Designing a minibinder against 4a-hydroxytetrahydrobiopterin dehydratase

The starting design was a 94-residue minibinder that laid its helices 1 and 3 against a mostly helical face of 4a-hydroxytetrahydrobiopterin dehydratase from a Saprospirales bacterium. All structures and outcomes here were computed predictions, untested by experiment.

Target sequence: MTWKEENNKLKKEYQFKDFPQAMIWMMECSYHIEKQGHHPEWFNVYNTVKVELTTHDTGNTITEKDWKLAETMDDCYLKFSQF

Starting design: MSEAASIKIEELLDLFYAVLIIERSVPPNASKSEIDNAINRVKELDEKADDIIEEAVAITTDPDEISFFYQIYSFLRFLLRWLLRRLRRRRRRR

Structure prediction before any mutation:
């Protein structure tokens, strides 16, 4: 599934094997989120994480910060293909 | 965040994936011996996590960095205990 542009947000849903894997991914993402200084809106139910990215400073538009975080989240997710 | 702090965080994050590797190494039909080996590997990761957190809190006096170290460490300890409980439950049934 690829990132979709909708209502000035980037949106994607990630699926994991179980809750521990979703939590591991969110924790690693949190490390990168703190380093980048850019935070997602995200929602987790069991093995599913729904993510929305936008930049509030610019009046809720999609910026390079959103695309950079989207790439980072995808990169972290690739690690789970082996499990 | 300092470069030294980032290195320690990444060492802790790597252990999350080590937990998943151990879990994958014990299929549903694993023998008693294979389960015991996995339990020992979990205990080794637990010791490694303790070594890393001890080193991490020694490299900084920044309370925000220390707090972040302990947040990651606490979640890692949760994963280790979670996997250990699952392995011990299976061990009793095998």
């Amino acid at each position: 599934m690829t990132w979709k542009e909708e209502n000035n947000k980037l949106k994607k849903e990630y699926q994991f094997k179980d809750f521990p894997q979703a939590m591991i991914w969110m924790m690693e993402c949190s490390y990168h989120i703190e380093k980048q200084g850019h935070h997602p809106e995200w929602f987790n139910v069991y093995n599913t994480v729904k993510v929305e990215l936008t930049t509030h400073d610019t009046g809720n538009t999609i910026t390079e910060k959103d695309w950079k975080l989207a790439e980072t989240m995808d990169d972290c997710y690739l690690k789970f293909s082996q499990f | 965040m300092s470069e030294a702090a980032s290195i320690k965080i990444e060492e802790l994050l790597d252990l999350f994936y080590a937990v998943l590797i151990i879990e994958r190494s014990v299929p549903p039909n694993a023998s008693k011996s294979e389960i015991d080996n996995a339990i020992n590997r979990v205990k080794e990761l637990d010791e490694k996590a303790d070594d890393i957190i001890e080193e991490a809190v020694a490299i900084t006096t920044d309370p925000d960095e220390i707090s972040f170290f302990y947040q990651i460490y606490s979640f890692l300890r949760f994963l280790l205990r979670w996997l250990l409980r699952r392995l011990r439950r299976r061990r009793r049934r095998r």

Helix 1 ran from the target's Y31, past E28 and I24, to F80 and F83. Helix 3 lay alongside, reaching from the target's Y31 over M27, I24 and M23 to P20. Each candidate below was made from the best design so far and compared with it, and every substitution refers to the binder.

1. I72F replaced a helix 3 isoleucine that only grazed the target's M27. Predicted affinity improved, and the substitution was carried forward. F72 rested against the target's M27 and Y31, while the binder's S6 and F68 gained contacts with the target's Y31 and E34, respectively. The longer aromatic side chain probably filled space that isoleucine could not reach.

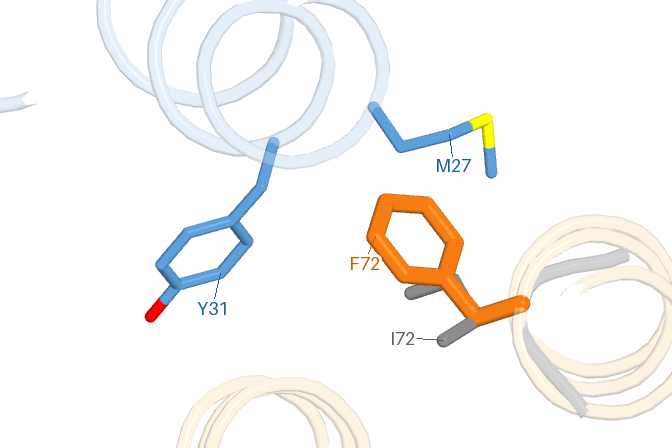
I72F beside the target's M27 and Y31, with the old side chain gray, the new one orange and target residues blue. Dashes in these pictures mark polar contacts in a single prediction; the discussion ignores those that don't recur across predictions.

2. L13I/F78W changed a helix 1 leucine lying against the target's E28 and Y31, and a helix 3 phenylalanine that now had no consistent partner. The predicted effect on binding was favorable, and both joined I72F in the best design so far. I13 kept the leucine's contacts, while W78 reached the target's F19 and P20. The larger ring plausibly buried more nonpolar surface, although neither substitution was tried alone.

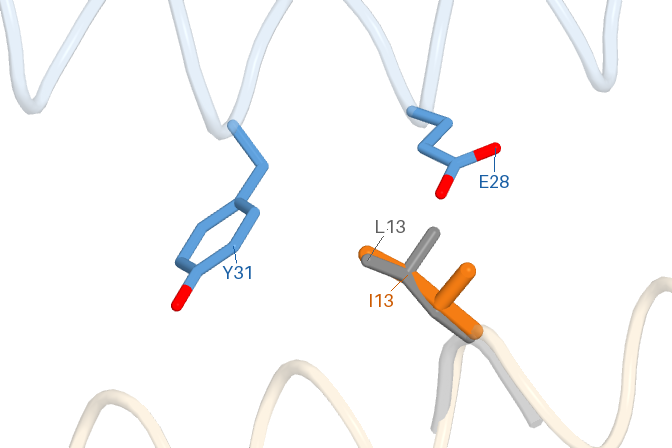
L13I with the target's E28 and Y31.

3. M1L altered the binder's first residue, which brushed the target's Y31 and E34 from a loop. Predicted affinity was maintained, and the substitution was not adopted. L1 sat more firmly against both residues, but contacts made by a presumably mobile chain end may count for little.

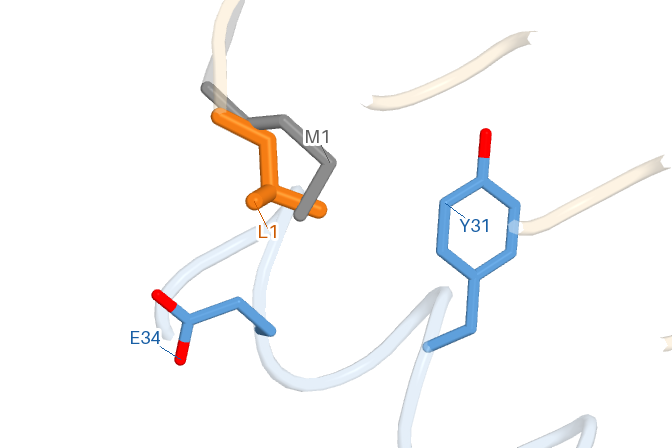
M1L with the target's Y31 and E34.

4. L79M exchanged a helix 3 leucine that rested on the target's I24. It was predicted to reduce binding and was discarded. M79 still met I24, but the binder's W78 lost the target's F19. Leucine's compact, branched shape may have suited this spot better than a longer, flexible chain.

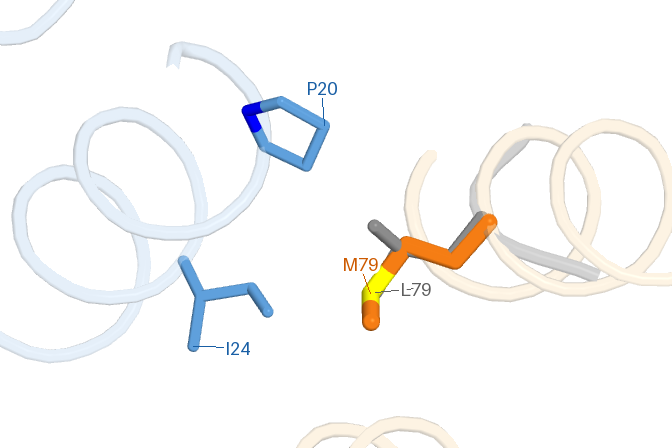
L79M with the target's P20 and I24.

5. I13Q put a polar amide in place of the isoleucine against the target's E28 and Y31. Predicted affinity was far lower, so I13 stayed. Q13 only skimmed the target's M27, E28 and Y31, and the binder's S6 lost its contact with Y31. This position probably needed a nonpolar surface to cover the tyrosine ring and the carbon stem of the glutamate.

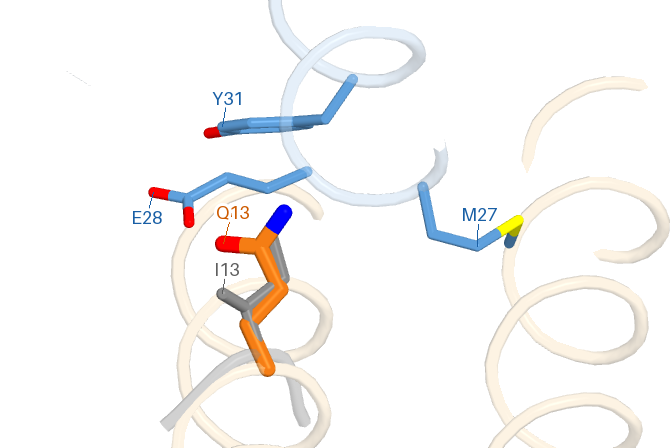
I13Q with the target's M27, E28 and Y31.

6. F16M/L20F changed two helix 1 residues that touched the target's I24, with L20 also meeting Q21, F80 and F83. Predicted affinity was severely compromised, and the pair was dropped. M16 kept I24, but F20 lost it. The binder's R24 moved its backbone hydrogen bond from the target's Q82 to F83, and the binder's E23 gained a salt bridge to the target's K17. An oversized ring at position 20 may have shifted the helix, though F16M could also have contributed.

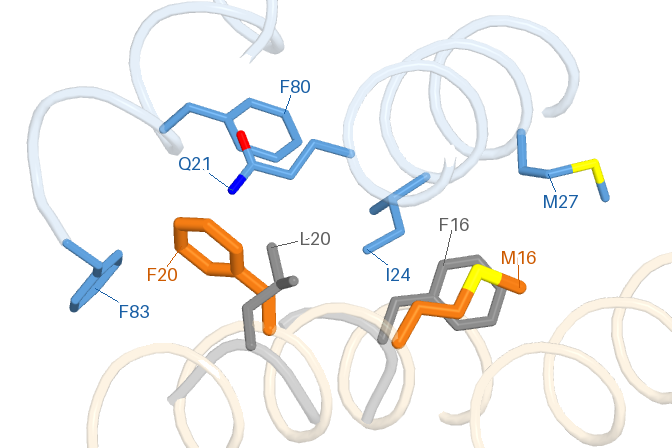
F16M/L20F with the target's Q21, I24, M27, F80 and F83.

7. I21L swapped a helix 1 residue touching the target's F83 for its isomer. The predicted effect was neutral, and I21 was retained. L21 also touched F83, although the binder's R24 no longer did. Either branched side chain seemed adequate here.

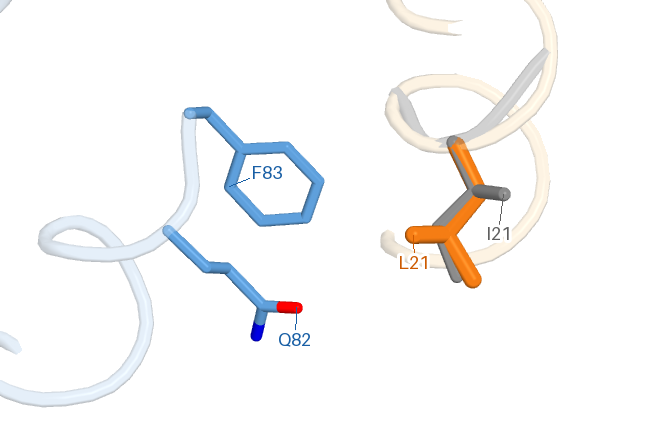
I21L with the target's Q82 and F83.

8. L79W placed a tryptophan where leucine met the target's I24. Predicted affinity decreased sharply, and L79 stayed. W79 touched the target's P20 as well as I24, and the binder's F16 gained the target's M27. However, the binder's Y17 lost I24 and its F72 lost the target's Y31. The bulky ring probably disturbed the seating of both helices.

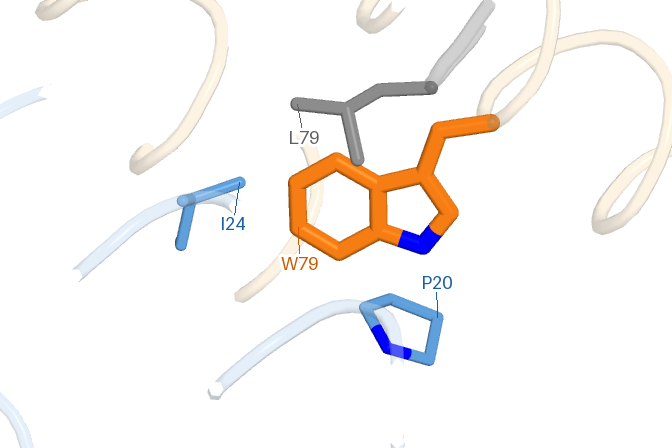
L79W with the target's P20 and I24.

9. F16Y/F75L changed one phenylalanine on the target's I24 and another, in helix 3, spanning M23, I24 and M27. The pair was predicted to make little difference to binding and was not kept. L75 gave up I24, while Y16 added M27 and the binder's L79 added the target's P20. Neighboring side chains may have compensated for the smaller residue.

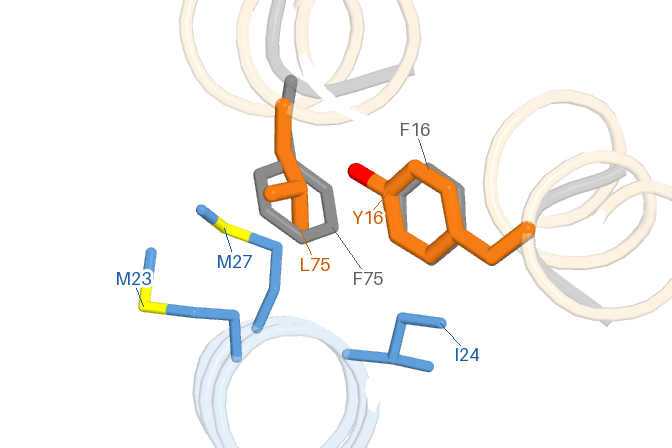
F16Y/F75L with the target's M23, I24 and M27.

10. S6F/Y17K replaced two helix 1 residues: a serine against the target's Y31, and a tyrosine that touched I24, E28, K79, F80 and F83 and hydrogen-bonded to E28. Predicted affinity was much lower, and both were discarded. F6 added the target's K35, but the binder's new lysine kept only the target's K79, bringing like charges together. The binder's I21 and R24 also lost contacts with the target's F83 and Q82, respectively. Removing the tyrosine was the likelier cause, though it was not isolated.

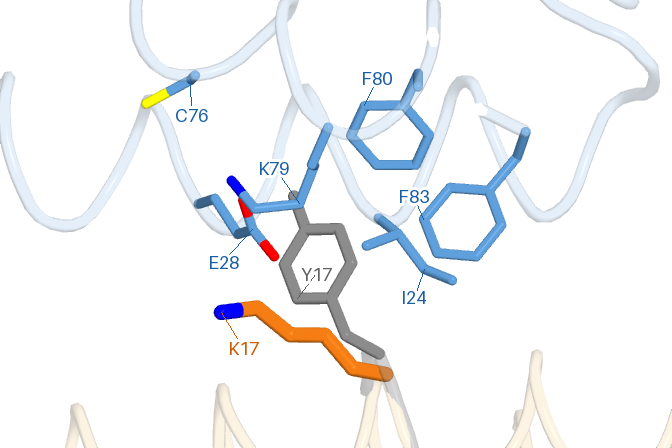
Y17K with the target's I24, E28, C76, K79, F80 and F83.

11. I9V/F75V shortened a helix 1 residue on the target's Y31 and the ring spanning M23, I24 and M27. Predicted affinity was essentially unaltered, and neither was adopted. V9 held Y31, while V75 kept only M27. The binder's F16, E23 and R24 made new contacts with the target's M27, K17 and Q82, respectively, perhaps offsetting the loss. Position 75 apparently did not require a ring.

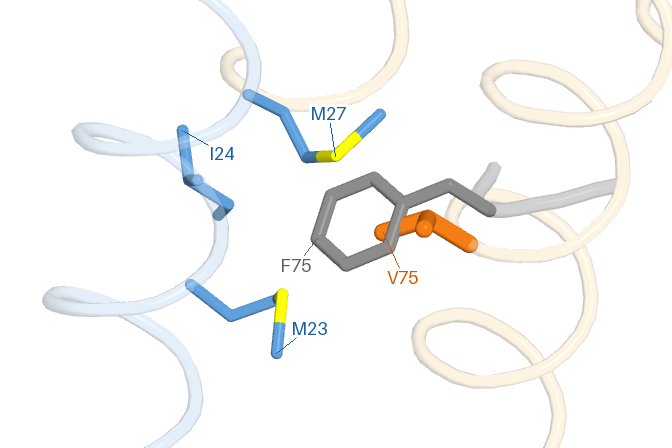
F75V with the target's M23, I24 and M27.

12. L20E/F75Q made two nonpolar residues polar: the leucine among the target's Q21, I24, F80 and F83, and the phenylalanine over M23, I24 and M27. The predicted effect was strongly unfavorable, and the pair was dropped. E20 formed a salt bridge with the target's K17 and a hydrogen bond with Q21, but lost I24 and F80. Q75 kept only M27. The new polar bonds probably could not repay the lost hydrophobic burial and the cost of stripping water from these side chains.

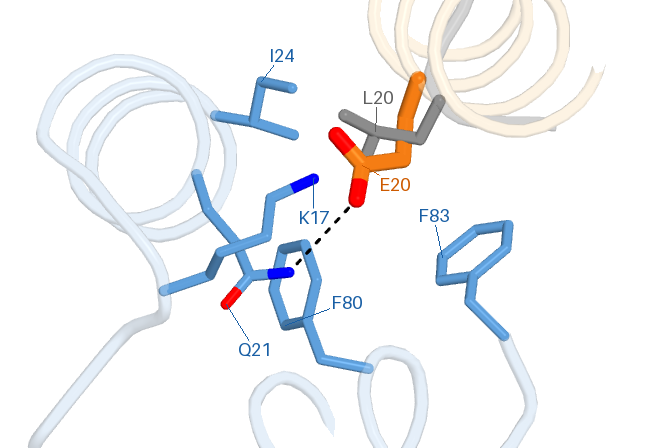
L20E with the target's K17, Q21, I24, F80 and F83.

13. Y17L/F75L put leucines in place of the tyrosine bonded to the target's E28 and the phenylalanine over M23, I24 and M27. Predicted affinity decreased, and neither was kept. L17 touched only the target's F83, L75 again lost I24, and the binder's W78 lost the target's F19. Since F75L had been tolerated in candidate 9, the likelier explanation was that leucine lacked tyrosine's reach and hydroxyl.

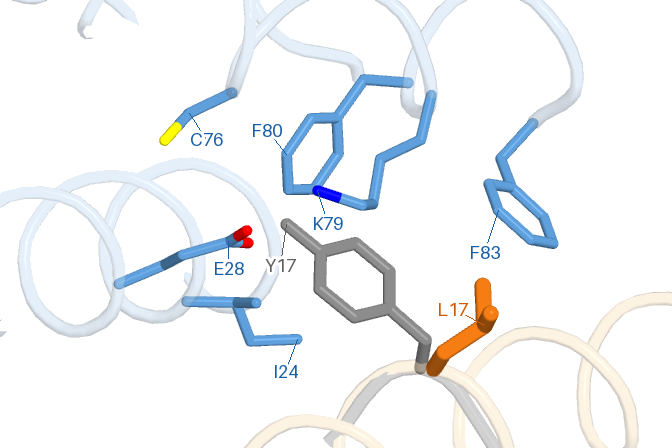
Y17L with the target's I24, E28, C76, K79, F80 and F83.

14. S6M/R24K changed the serine beside the target's Y31 and a helix 1 arginine that touched F83 and hydrogen-bonded to the backbone of Q82. Binding was predicted to stay about the same, and the pair was not adopted. M6 added the target's K35, while K24 kept the hydrogen bond but lost F83. These peripheral positions seemed forgiving, unless opposing effects canceled.

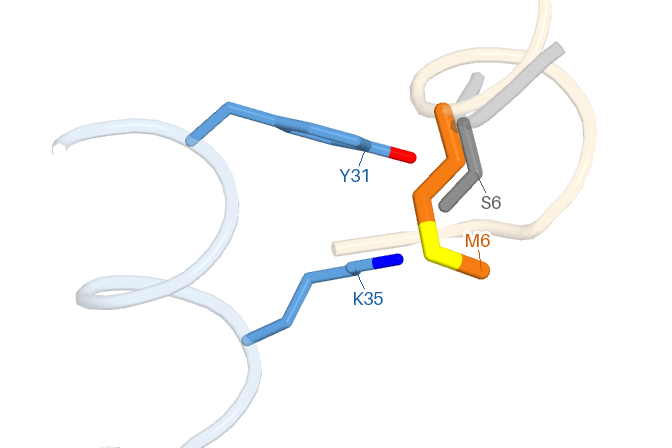
S6M with the target's Y31 and K35.

15. F68H/F72Y altered two helix 3 rings on the target's Y31, with F68 also touching E34 and F72 also touching M27. Predicted affinity was similar, so both phenylalanines stayed. H68 had no lasting contact, whereas Y72 preserved its packing and added hydrogen bonds to the backbone of the target's M27 and Y31. Either those bonds balanced the loss at position 68, or neither change mattered much.

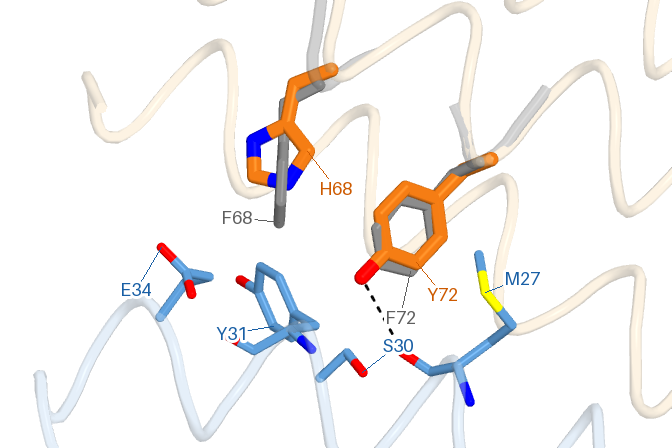
F68H/F72Y with the target's M27, S30, Y31 and E34.

16. Y17H/F68Q replaced the tyrosine bonded to the target's E28 and the ring against Y31 and E34. Predicted affinity was badly compromised, and both were discarded. H17 still bonded to E28 and touched the target's K79 and F80, but lost I24 and F83, while Q68 merely grazed E34. The binder's L20 and I21 also lost F83. Because position 68 had lost its contacts in candidate 15 without a net penalty, this suggested that the hydrogen bond at position 17 was insufficient without tyrosine's broader packing.

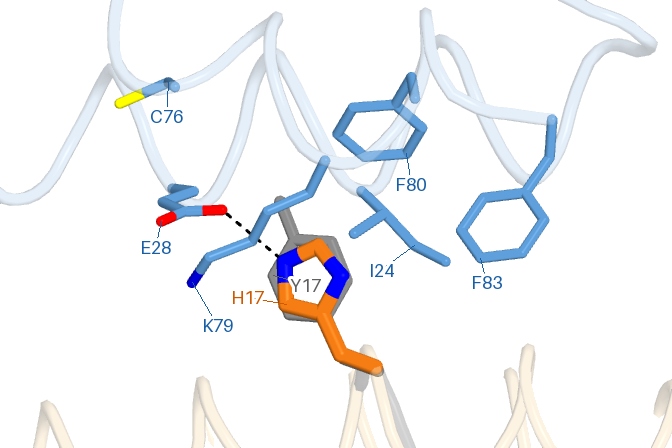
Y17H with the target's I24, E28, C76, K79, F80 and F83.

17. E10W/L79F enlarged a helix 1 glutamate that touched and hydrogen-bonded to the target's Y31, along with the leucine on I24. The predicted effect was very unfavorable, and neither was carried forward. W10 kept both interactions and added the target's E28 and H32, while F79 added P20. These gains did not explain the result. Poor fit at position 79 would agree with candidates 4 and 8, but E10W could have shared responsibility.

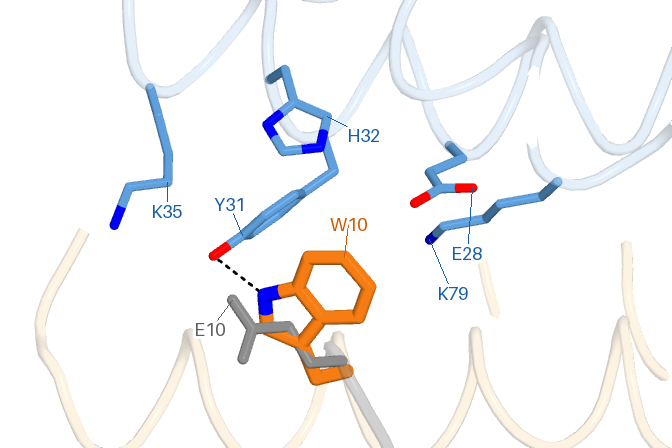
E10W with the target's E28, Y31, H32, K35 and K79.

18. F16Y/Q71N changed the ring on the target's I24 and a helix 3 glutamine at the fringe of M27. Predicted affinity was maintained, and the pair was not adopted. Both new residues reproduced the old contacts, suggesting that position 16 had room for a hydroxyl and that position 71 contributed little.

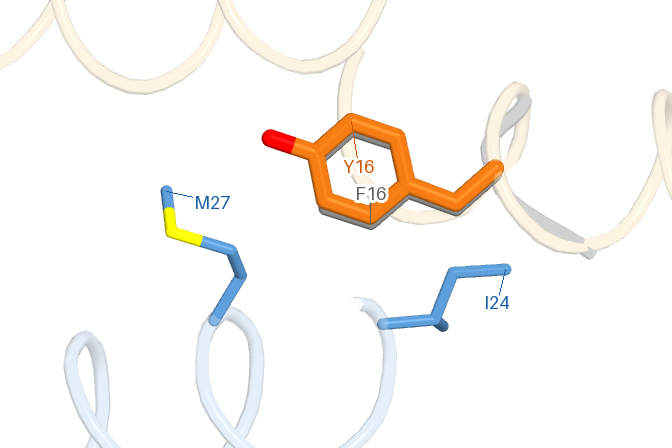
F16Y with the target's I24 and M27.

The best design overall was candidate 2, carrying L13I/I72F/F78W. Its interface was modelled with confidence, and its predicted binding was far better than that of the starting design.

Final design: MSEAASIKIEELIDLFYAVLIIERSVPPNASKSEIDNAINRVKELDEKADDIIEEAVAITTDPDEISFFYQFYSFLRWLLRWLLRRLRRRRRRR

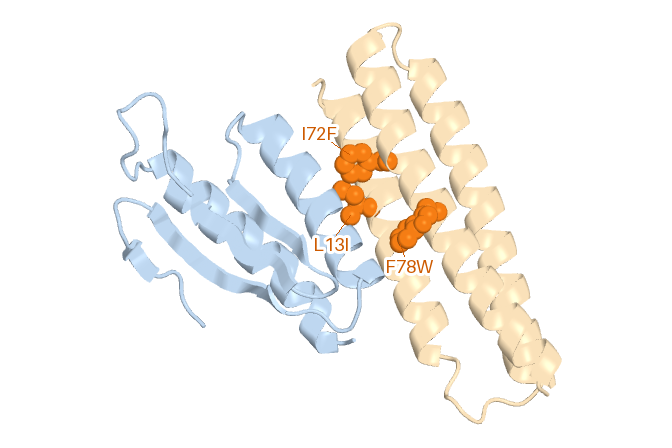
The whole final complex, with the target pale blue, the binder pale orange and side chains differing from the start as orange spheres.

For this target, the predictions favored close-fitting, largely nonpolar coverage from its Y31, through M27 and I24, to P20 and F83. On binder helix 1, that meant a branched hydrophobic residue at position 13, tyrosine at 17 to combine broad packing with a hydrogen bond to the target's E28, and leucine at 20. On helix 3, it meant an aromatic ring at 72 against the target's M27 and Y31, leucine at 79 on I24, and probably tryptophan at 78 over F19 and P20. The evidence for positions 17, 20 and 78 came only from paired substitutions.

The predictions allowed more freedom at binder positions 1, 6, 9, 21, 24, 68 and 71, and accepted tyrosine at 16 and smaller nonpolar residues at 75. They argued against a polar residue at 13, any tested replacement for Y17, charge or extra bulk at 20, and longer or larger side chains at 79. Additional contacts and salt bridges did not rescue predicted binding when the central packing was disturbed.